Interviewer: How does the starting design sit on its target, a DUF3427 domain-containing protein from Bacillus?

The target sequence is: MKYNFIKGKLYTRKSIFQIIDLPLEKQKGGNWFTGYTSYNNDNFLFVNLGKGRTGHNHSNKLNGKCLDWYGKLDSKLTHPSIQRMVSAVGYNYFFVREDSNDPHFKFMGKGIVQQVFNEIPVRILWHIE

The starting minibinder is: QFVINFSDAKSFNRDRARVFVDQAREQGVSREEIKEIIEAFARAFARYGQDEDEVRRVFYEVLDE

The two are predicted to dock like this:
């Protein structure tokens, strides 16, 4: 009874909210617009790929099916949201884009934790299937 | 800084579990929080073909030493 996302297809946040039947009160803002959040035991990760901005920004990098990813600012391995991602009790759905001004994300698949780096922000190497 | 590689079948052993537990304790992570992380790690290792119950057993043995 998992959601019917298609790998390689483009989705907006609005279209994702319709597919998962997200309650209207949760569609207004919050974690659905910042990076990642959970819903019904699944995690939804909205990833901006980056070559980095000028300065010391952490960059998310995709190489084939492997994603080198940083959590939100000050995120730690001990945070419940990160533990849920690592445990994979539900699915980790990955929506990836290269331009943060583009409202469209490509659905890349479901992520499985390959490596965890105990950093702040936490860093995870994902295998996306 | 601690790194766990779930995809390398040789990366998990008792010594690696001890490094994690010792580092977590040194950082003041509570026993309850360590147990939750162990559960997440055991499931992550299992997705790469390791025996979840064996991983869990080794971690808890180290935690209780």
């Amino acid at each position: 009874m998992k959601y019917n996302f298609i790998k390689g297809k483009l989705y907006t946040r609005k279209s994702i909210f319709q597919i998962i039947d997200l309650p209207l009160e949760k569609q207004k803002g919050g974690n659905w617009f910042t990076g990642y959040t959970s819903y019904n035991n699944d995690n939804f990760l909205f990833v901006n790929l980056g070559k980095g901005r000028t300065g010391h920004n952490h960059s998310n990098k995709l190489n084939g099916k492997c994603l080198d990813w940083y959590g939100k600012l000050d995120s730690k391995l001990t945070h419940p949201s990160i533990q849920r991602m690592v445990s994979a009790v539900g699915y980790n759905y990955f929506f990836v884009r290269e331009d943060s001004n583009d409202p469209h994300f490509k659905f890349m698949g479901k992520g499985i934790v390959q490596q965890v780096f105990n950093e702040i922000p936490v860093r995870i190497l994902w295998h996306i299937e | 800084q601690f790194v766990i590689n779930f995809s390398d079948a040789k990366s998990f052993n008792r010594d690696r579990a001890r490094v994690f537990v010792d580092q977590a304790r040194e950082q003041g992570v509570s026993r309850e929080e360590i147990k939750e992380i162990i559960e997440a790690f055991a499931r992550a290792f299992a997705r790469y073909g390791q025996d979840e119950d064996e991983v869990r057993r080794v971690f808890y043995e180290v935690l209780d030493e």

Designer: Structures and binding outcomes here are all computed, not measured. The binder has 65 residues, so every higher number I mention belongs to the target. Binder residues F2, I4 and F6 form backbone hydrogen bonds with target N118, V116 and Q114, pairing strand with strand. The binder's second helix lays I37, A40 and F41 over the patch around L77 and V86, with R43, R47 and Y48 extending the interface.

Interviewer: What does A24→L do in the first helix?

Designer: A24 has no lasting contact with the target. With leucine, the design is more likely to bind, by the model, and becomes the parent sequence. L24 only grazes N118, but F20 now meets L77, so the benefit may be indirect.

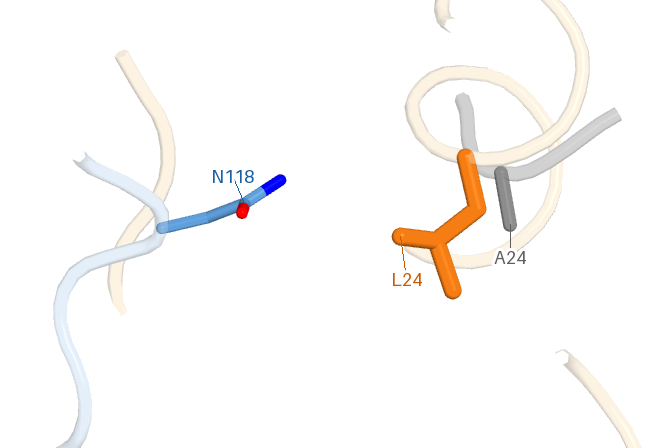
A24→L beside target N118, with the old side chain gray, the new one orange and the target blue. Each close-up shows one of several predicted models, with close polar atoms joined by dashes; a bond that most other predictions lack is treated as absent in the text.

Interviewer: And V3→S, in the strand?

Designer: V3 rests against Q115 and F117. The model rates this variant far more likely to bind, and it is carried forward. Serine keeps both contacts and adds a hydrogen bond to Q115, suggesting that a small hydroxyl suits the neighboring amide.

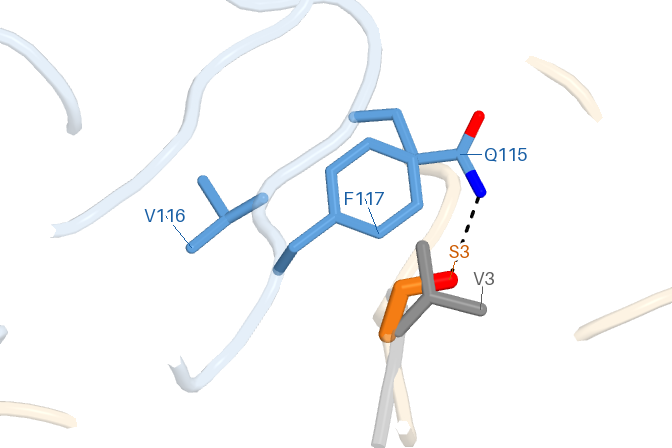
V3→S with target Q115, V116 and F117.

Interviewer: What about F20→N?

Designer: F20 reaches from the first helix to L77 and N118. Binding is predicted to be less likely, so phenylalanine stays. N20 holds neither contact, and I37 also loses L77. A short polar side chain probably cannot cover that leucine.

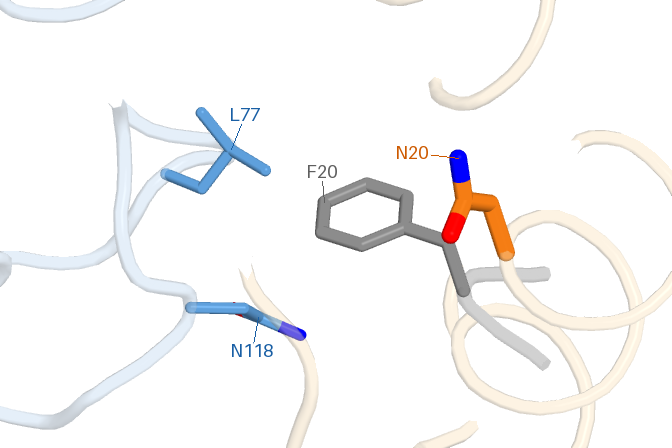
F20→N with target L77 and N118.

Interviewer: Suppose S3→L comes with E36→S?

Designer: S3 hydrogen-bonds to Q115, while E36, in the second helix, brushes Q83. This pair is far less likely to bind, by the model, and is dropped. Neither new residue stays in touch with the target. Losing the S3 hydroxyl is a plausible cause, though the changes are not separated.

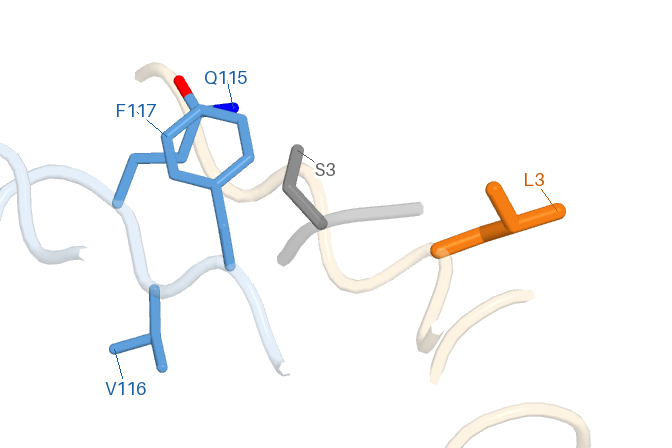
S3→L with target Q115, V116 and F117.

Interviewer: How do I4→K, Q27→D and A44→S fare together?

Designer: I4 pairs with the V116 backbone, Q27 hydrogen-bonds to N118, and A44 lightly meets V86. The model makes binding far less likely and cannot place the binder reliably. New charges near the paired strands might be responsible, but there are no trustworthy contacts to judge from.

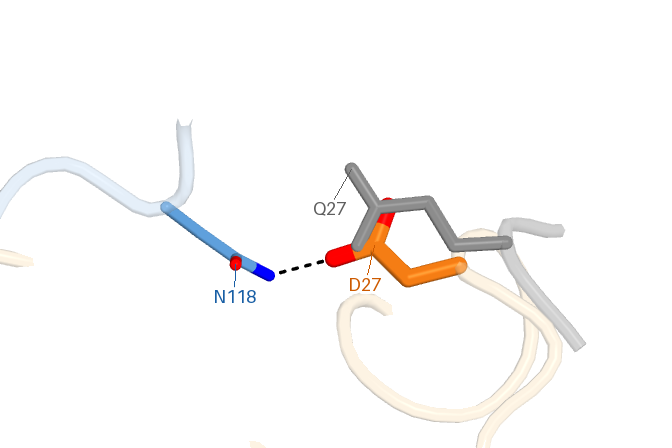
Q27→D with target N118.

Interviewer: What happens with E33→I, in the second helix?

Designer: E33 lies against T78. The variant is about as likely to bind as the parent sequence, by the model, and is not kept. Isoleucine also lies against T78, so that contact apparently needs no charge.

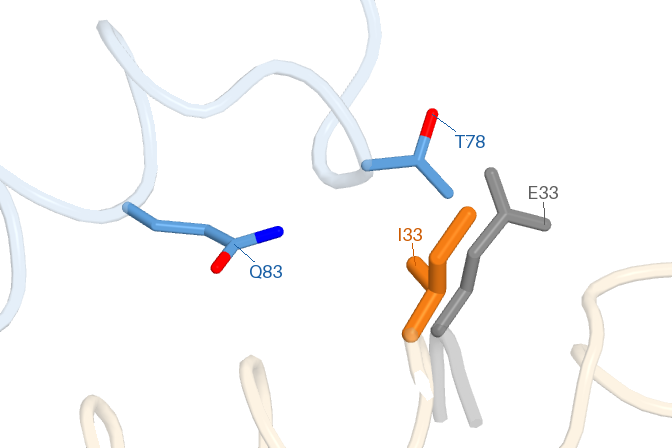
E33→I with target T78 and Q83.

Interviewer: And F6→W with I37→H?

Designer: F6, just past the strand, nestles against V113, Q114 and V116, while I37 covers L77 and T78. Predicted binding becomes far less likely, with no dependable placement. Tryptophan may be too bulky, or histidine too polar beside L77. Both original residues stay.

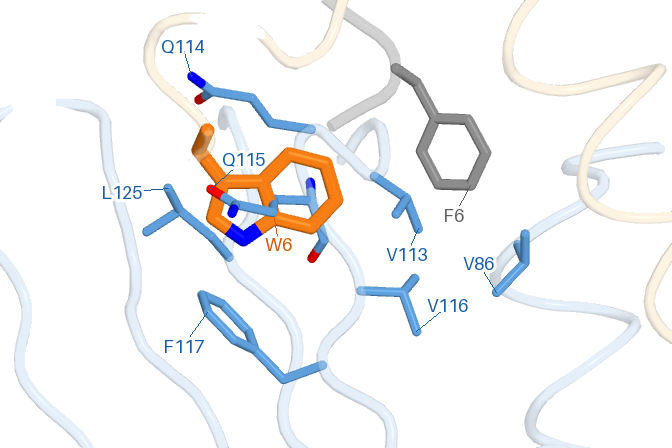
F6→W, overlaid on the earlier design's pose, with target V86, V113, Q114, Q115, V116, F117 and L125.

Interviewer: What about E33→A with E36→K?

Designer: These glutamates contact T78 and, faintly, Q83. By the model, the variant is more likely to bind, making it the new parent sequence. A33 skims T78 and Q83, K36 skims Q83, and A40 gains contact with Q83. Removing negative charge may help the helix settle, but neither change can take sole credit.

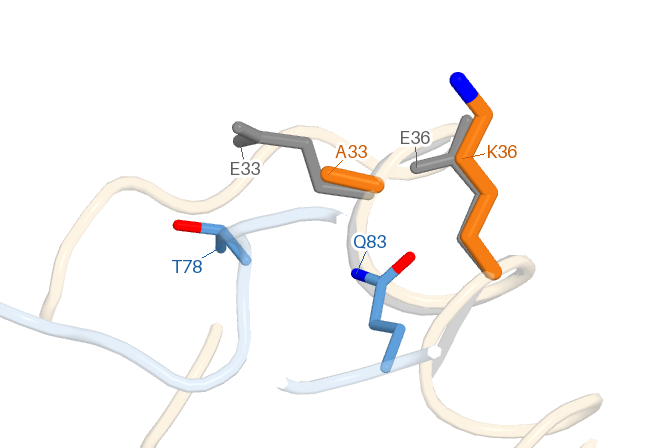
E33→A and E36→K with target T78 and Q83.

Interviewer: How about S3→I, Q27→R and F41→Y?

Designer: S3 bonds to Q115, Q27 now just reaches N118, and F41 sits among L77, V86 and V116. The combination is far less likely to bind, according to the model, which leaves its position uncertain. A tyrosine hydroxyl could be unwelcome in that hydrophobic patch, and isoleucine cannot supply serine's hydrogen bond, but the cause is unresolved.

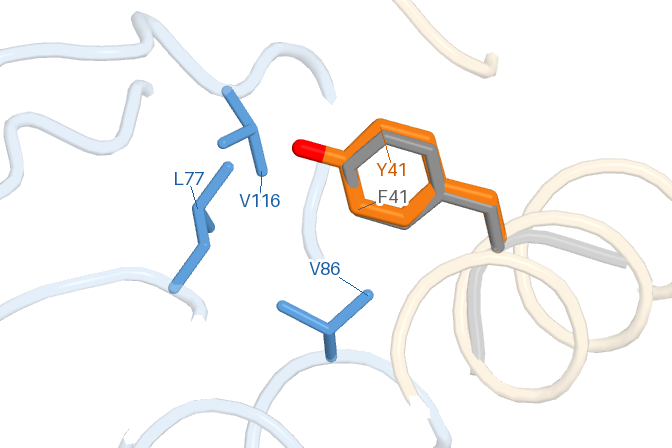
F41→Y, overlaid on the earlier design's pose, with target L77, V86 and V116.

Interviewer: What does S3→W do alone?

Designer: Serine touches both Q115 and F117. With tryptophan, the modelled likelihood of binding falls sharply. W3 retains F117 but loses Q115, and F6 and Y48 no longer lean on Q114. The large ring seems to sacrifice the hydrogen bond and disturb the fit along the strand.

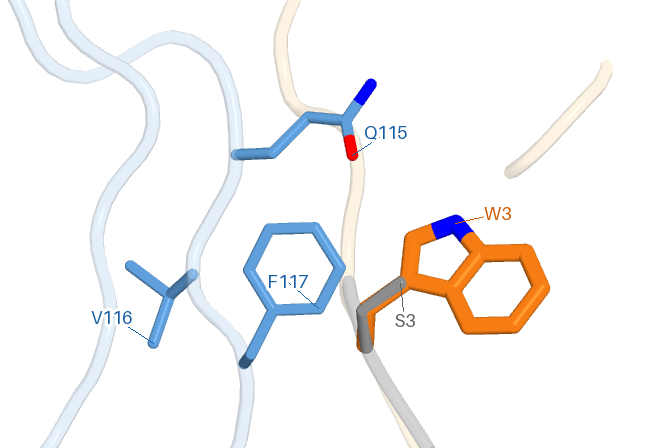
S3→W with target Q115, V116 and F117.

Interviewer: And F41→M by itself?

Designer: The F41 ring spans L77, V86 and V116. This variant is far less likely to bind, by the model. Methionine manages only a glancing contact with V86, suggesting that the patch needs the ring's broad shape as well as its hydrophobicity.

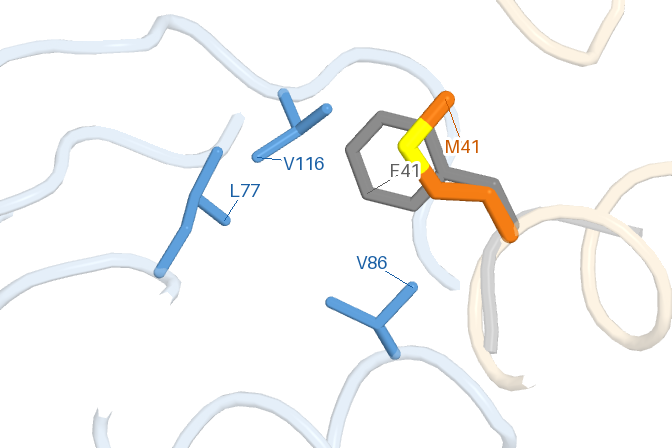
F41→M with target L77, V86 and V116.

Interviewer: What follows from N5→D with V29→A?

Designer: N5, in the strand, contacts Q115, and V29, in a loop, contacts T78. Binding comes out far less likely in the prediction. D5 still meets Q115, but A29 hardly reaches T78, and binder S7 loses a hydrogen bond to Q114. Either the added charge or the smaller loop residue could be responsible.

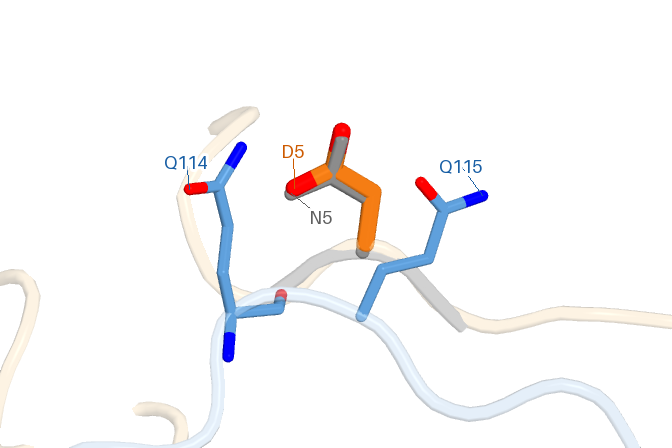
N5→D with target Q114 and Q115.

Interviewer: What about Q1→R with S3→D?

Designer: Q1 rests on E119, and S3 on Q115 and F117. The model finds the pair far less likely to bind. R1 only brushes N118 and E119. D3 still touches F117 and hydrogen-bonds to Q115, though it fits less closely against the glutamine. That bond alone seems insufficient, and either new charge may matter.

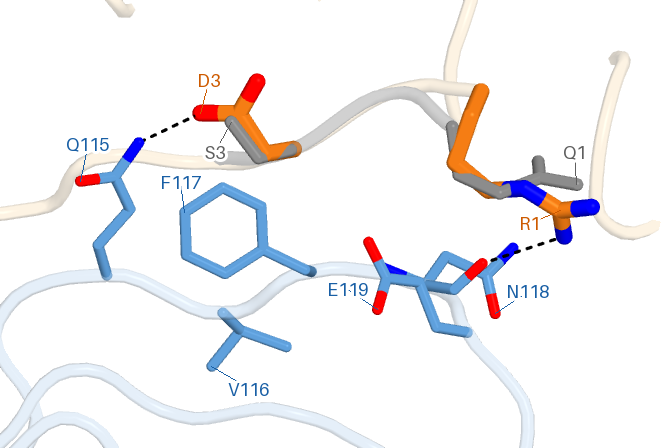
S3→D and Q1→R with target Q115, V116, F117, N118 and E119.

Interviewer: And F2→M, S3→K and Q23→M together?

Designer: The F2 backbone and first-helix Q23 both hydrogen-bond to N118, as S3 does to Q115. By the model, binding is far less likely. M2 preserves the backbone bond, but K3 loses Q115, and M23 touches N118 without bonding. The missing polar interactions may explain the decline.

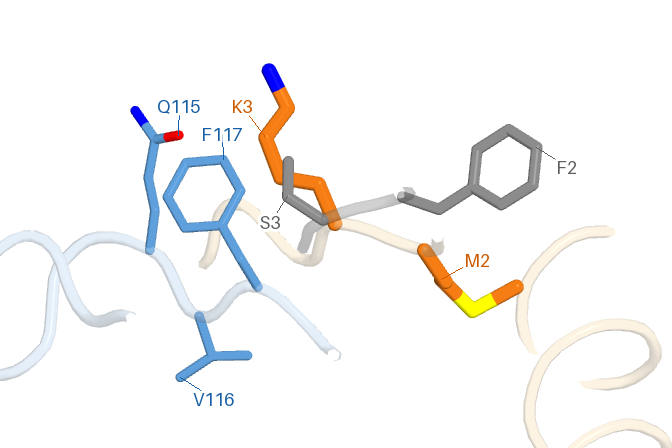
S3→K and F2→M with target Q115, V116 and F117.

Interviewer: How does A40→G combine with F41→M?

Designer: A40 sits against Q83 and V86, beside F41 on the hydrophobic patch. The variant is predicted to be far less likely to bind, so the parent sequence is still the one that introduced A33 and K36. G40 grazes V86 and S87, M41 grazes V86, and I37 loses L77. Methionine alone is already damaging, so glycine's share is unclear.

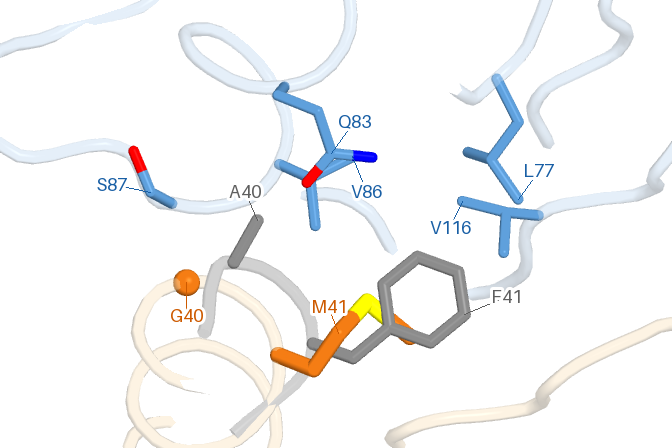
A40→G and F41→M with target L77, Q83, V86, S87 and V116.

Interviewer: What about F2→V, K36→G and F59→W?

Designer: F2 bonds to N118 through its backbone, K36 skims Q83, and F59, in the third helix, has no persistent target contact. This variant is more likely to bind, by the model, and becomes the parent sequence. All three positions keep essentially the same relationship to the target, so the contacts do not explain the gain.

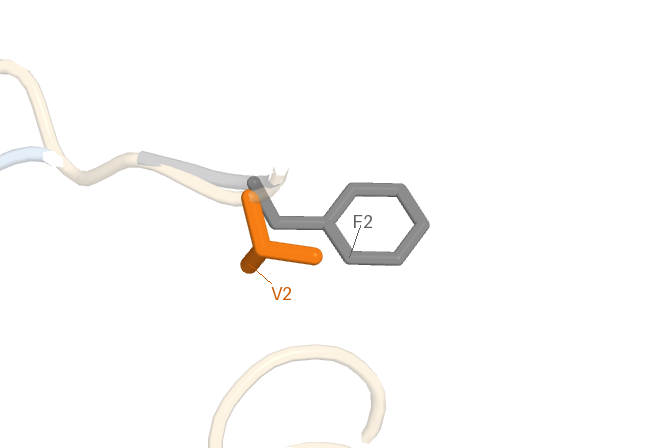
F2→V, with no target residue near enough to be drawn.

Interviewer: And Q23→H?

Designer: Q23 hydrogen-bonds to N118. The predicted likelihood of binding is essentially unchanged, and glutamine stays. Histidine rests against N118 without that bond, which suggests the bond is dispensable and is a weaker suspect in the variant containing Q23→M.

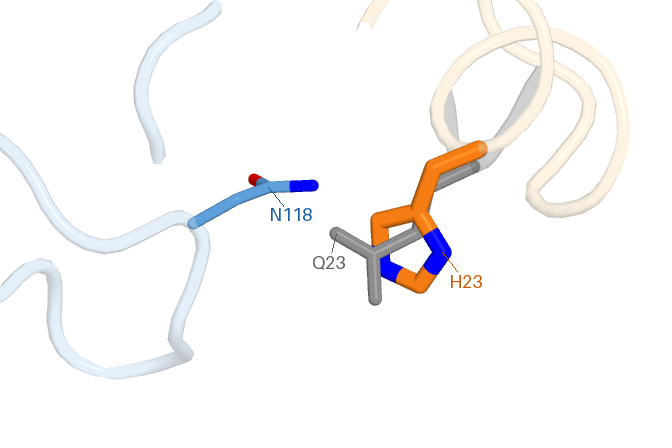
Q23→H with target N118.

Interviewer: Which design comes out best overall?

Designer: It carries F2→V, V3→S, A24→L, E33→A, E36→G and F59→W relative to the start. By the model, it is far more likely to bind than the starting design, and its interface is confidently predicted.

Its sequence is: QVSINFSDAKSFNRDRARVFVDQLREQGVSREAIKGIIEAFARAFARYGQDEDEVRRVWYEVLDE

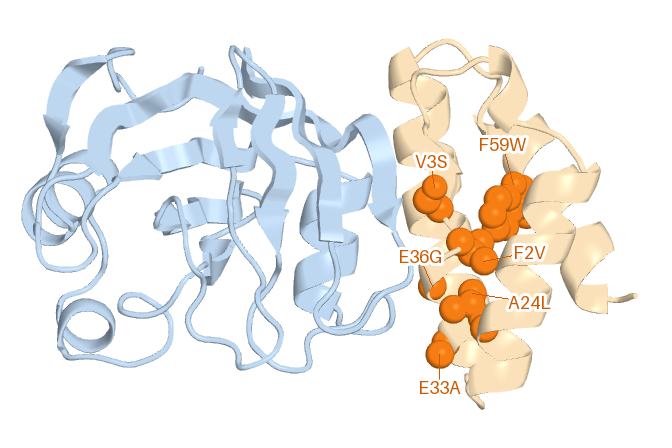
The final complex, with the target pale blue, the binder pale orange and side chains that differ from the start as orange spheres.

Interviewer: What does this target want from a binder?

Designer: The predictions favor a strand whose positions 2, 4 and 6 pair with the backbone of target N118, V116 and Q114. At position 3 they prefer small, neutral serine, hydrogen-bonded to Q115. They also favor phenylalanine at 41, spanning L77, V86 and V116, and at 20, covering L77. F6, I37, A40, R43, R47 and Y48 fill out the interface, though none is changed alone. Positions 2, 23, 33 and 36 tolerate some variety.

The clearest things to avoid are a bulky ring at 3, a short polar residue at 20 and a flexible chain in place of the ring at 41. New charges at strand positions 3 to 5 also fare poorly in the predictions, although always alongside other changes.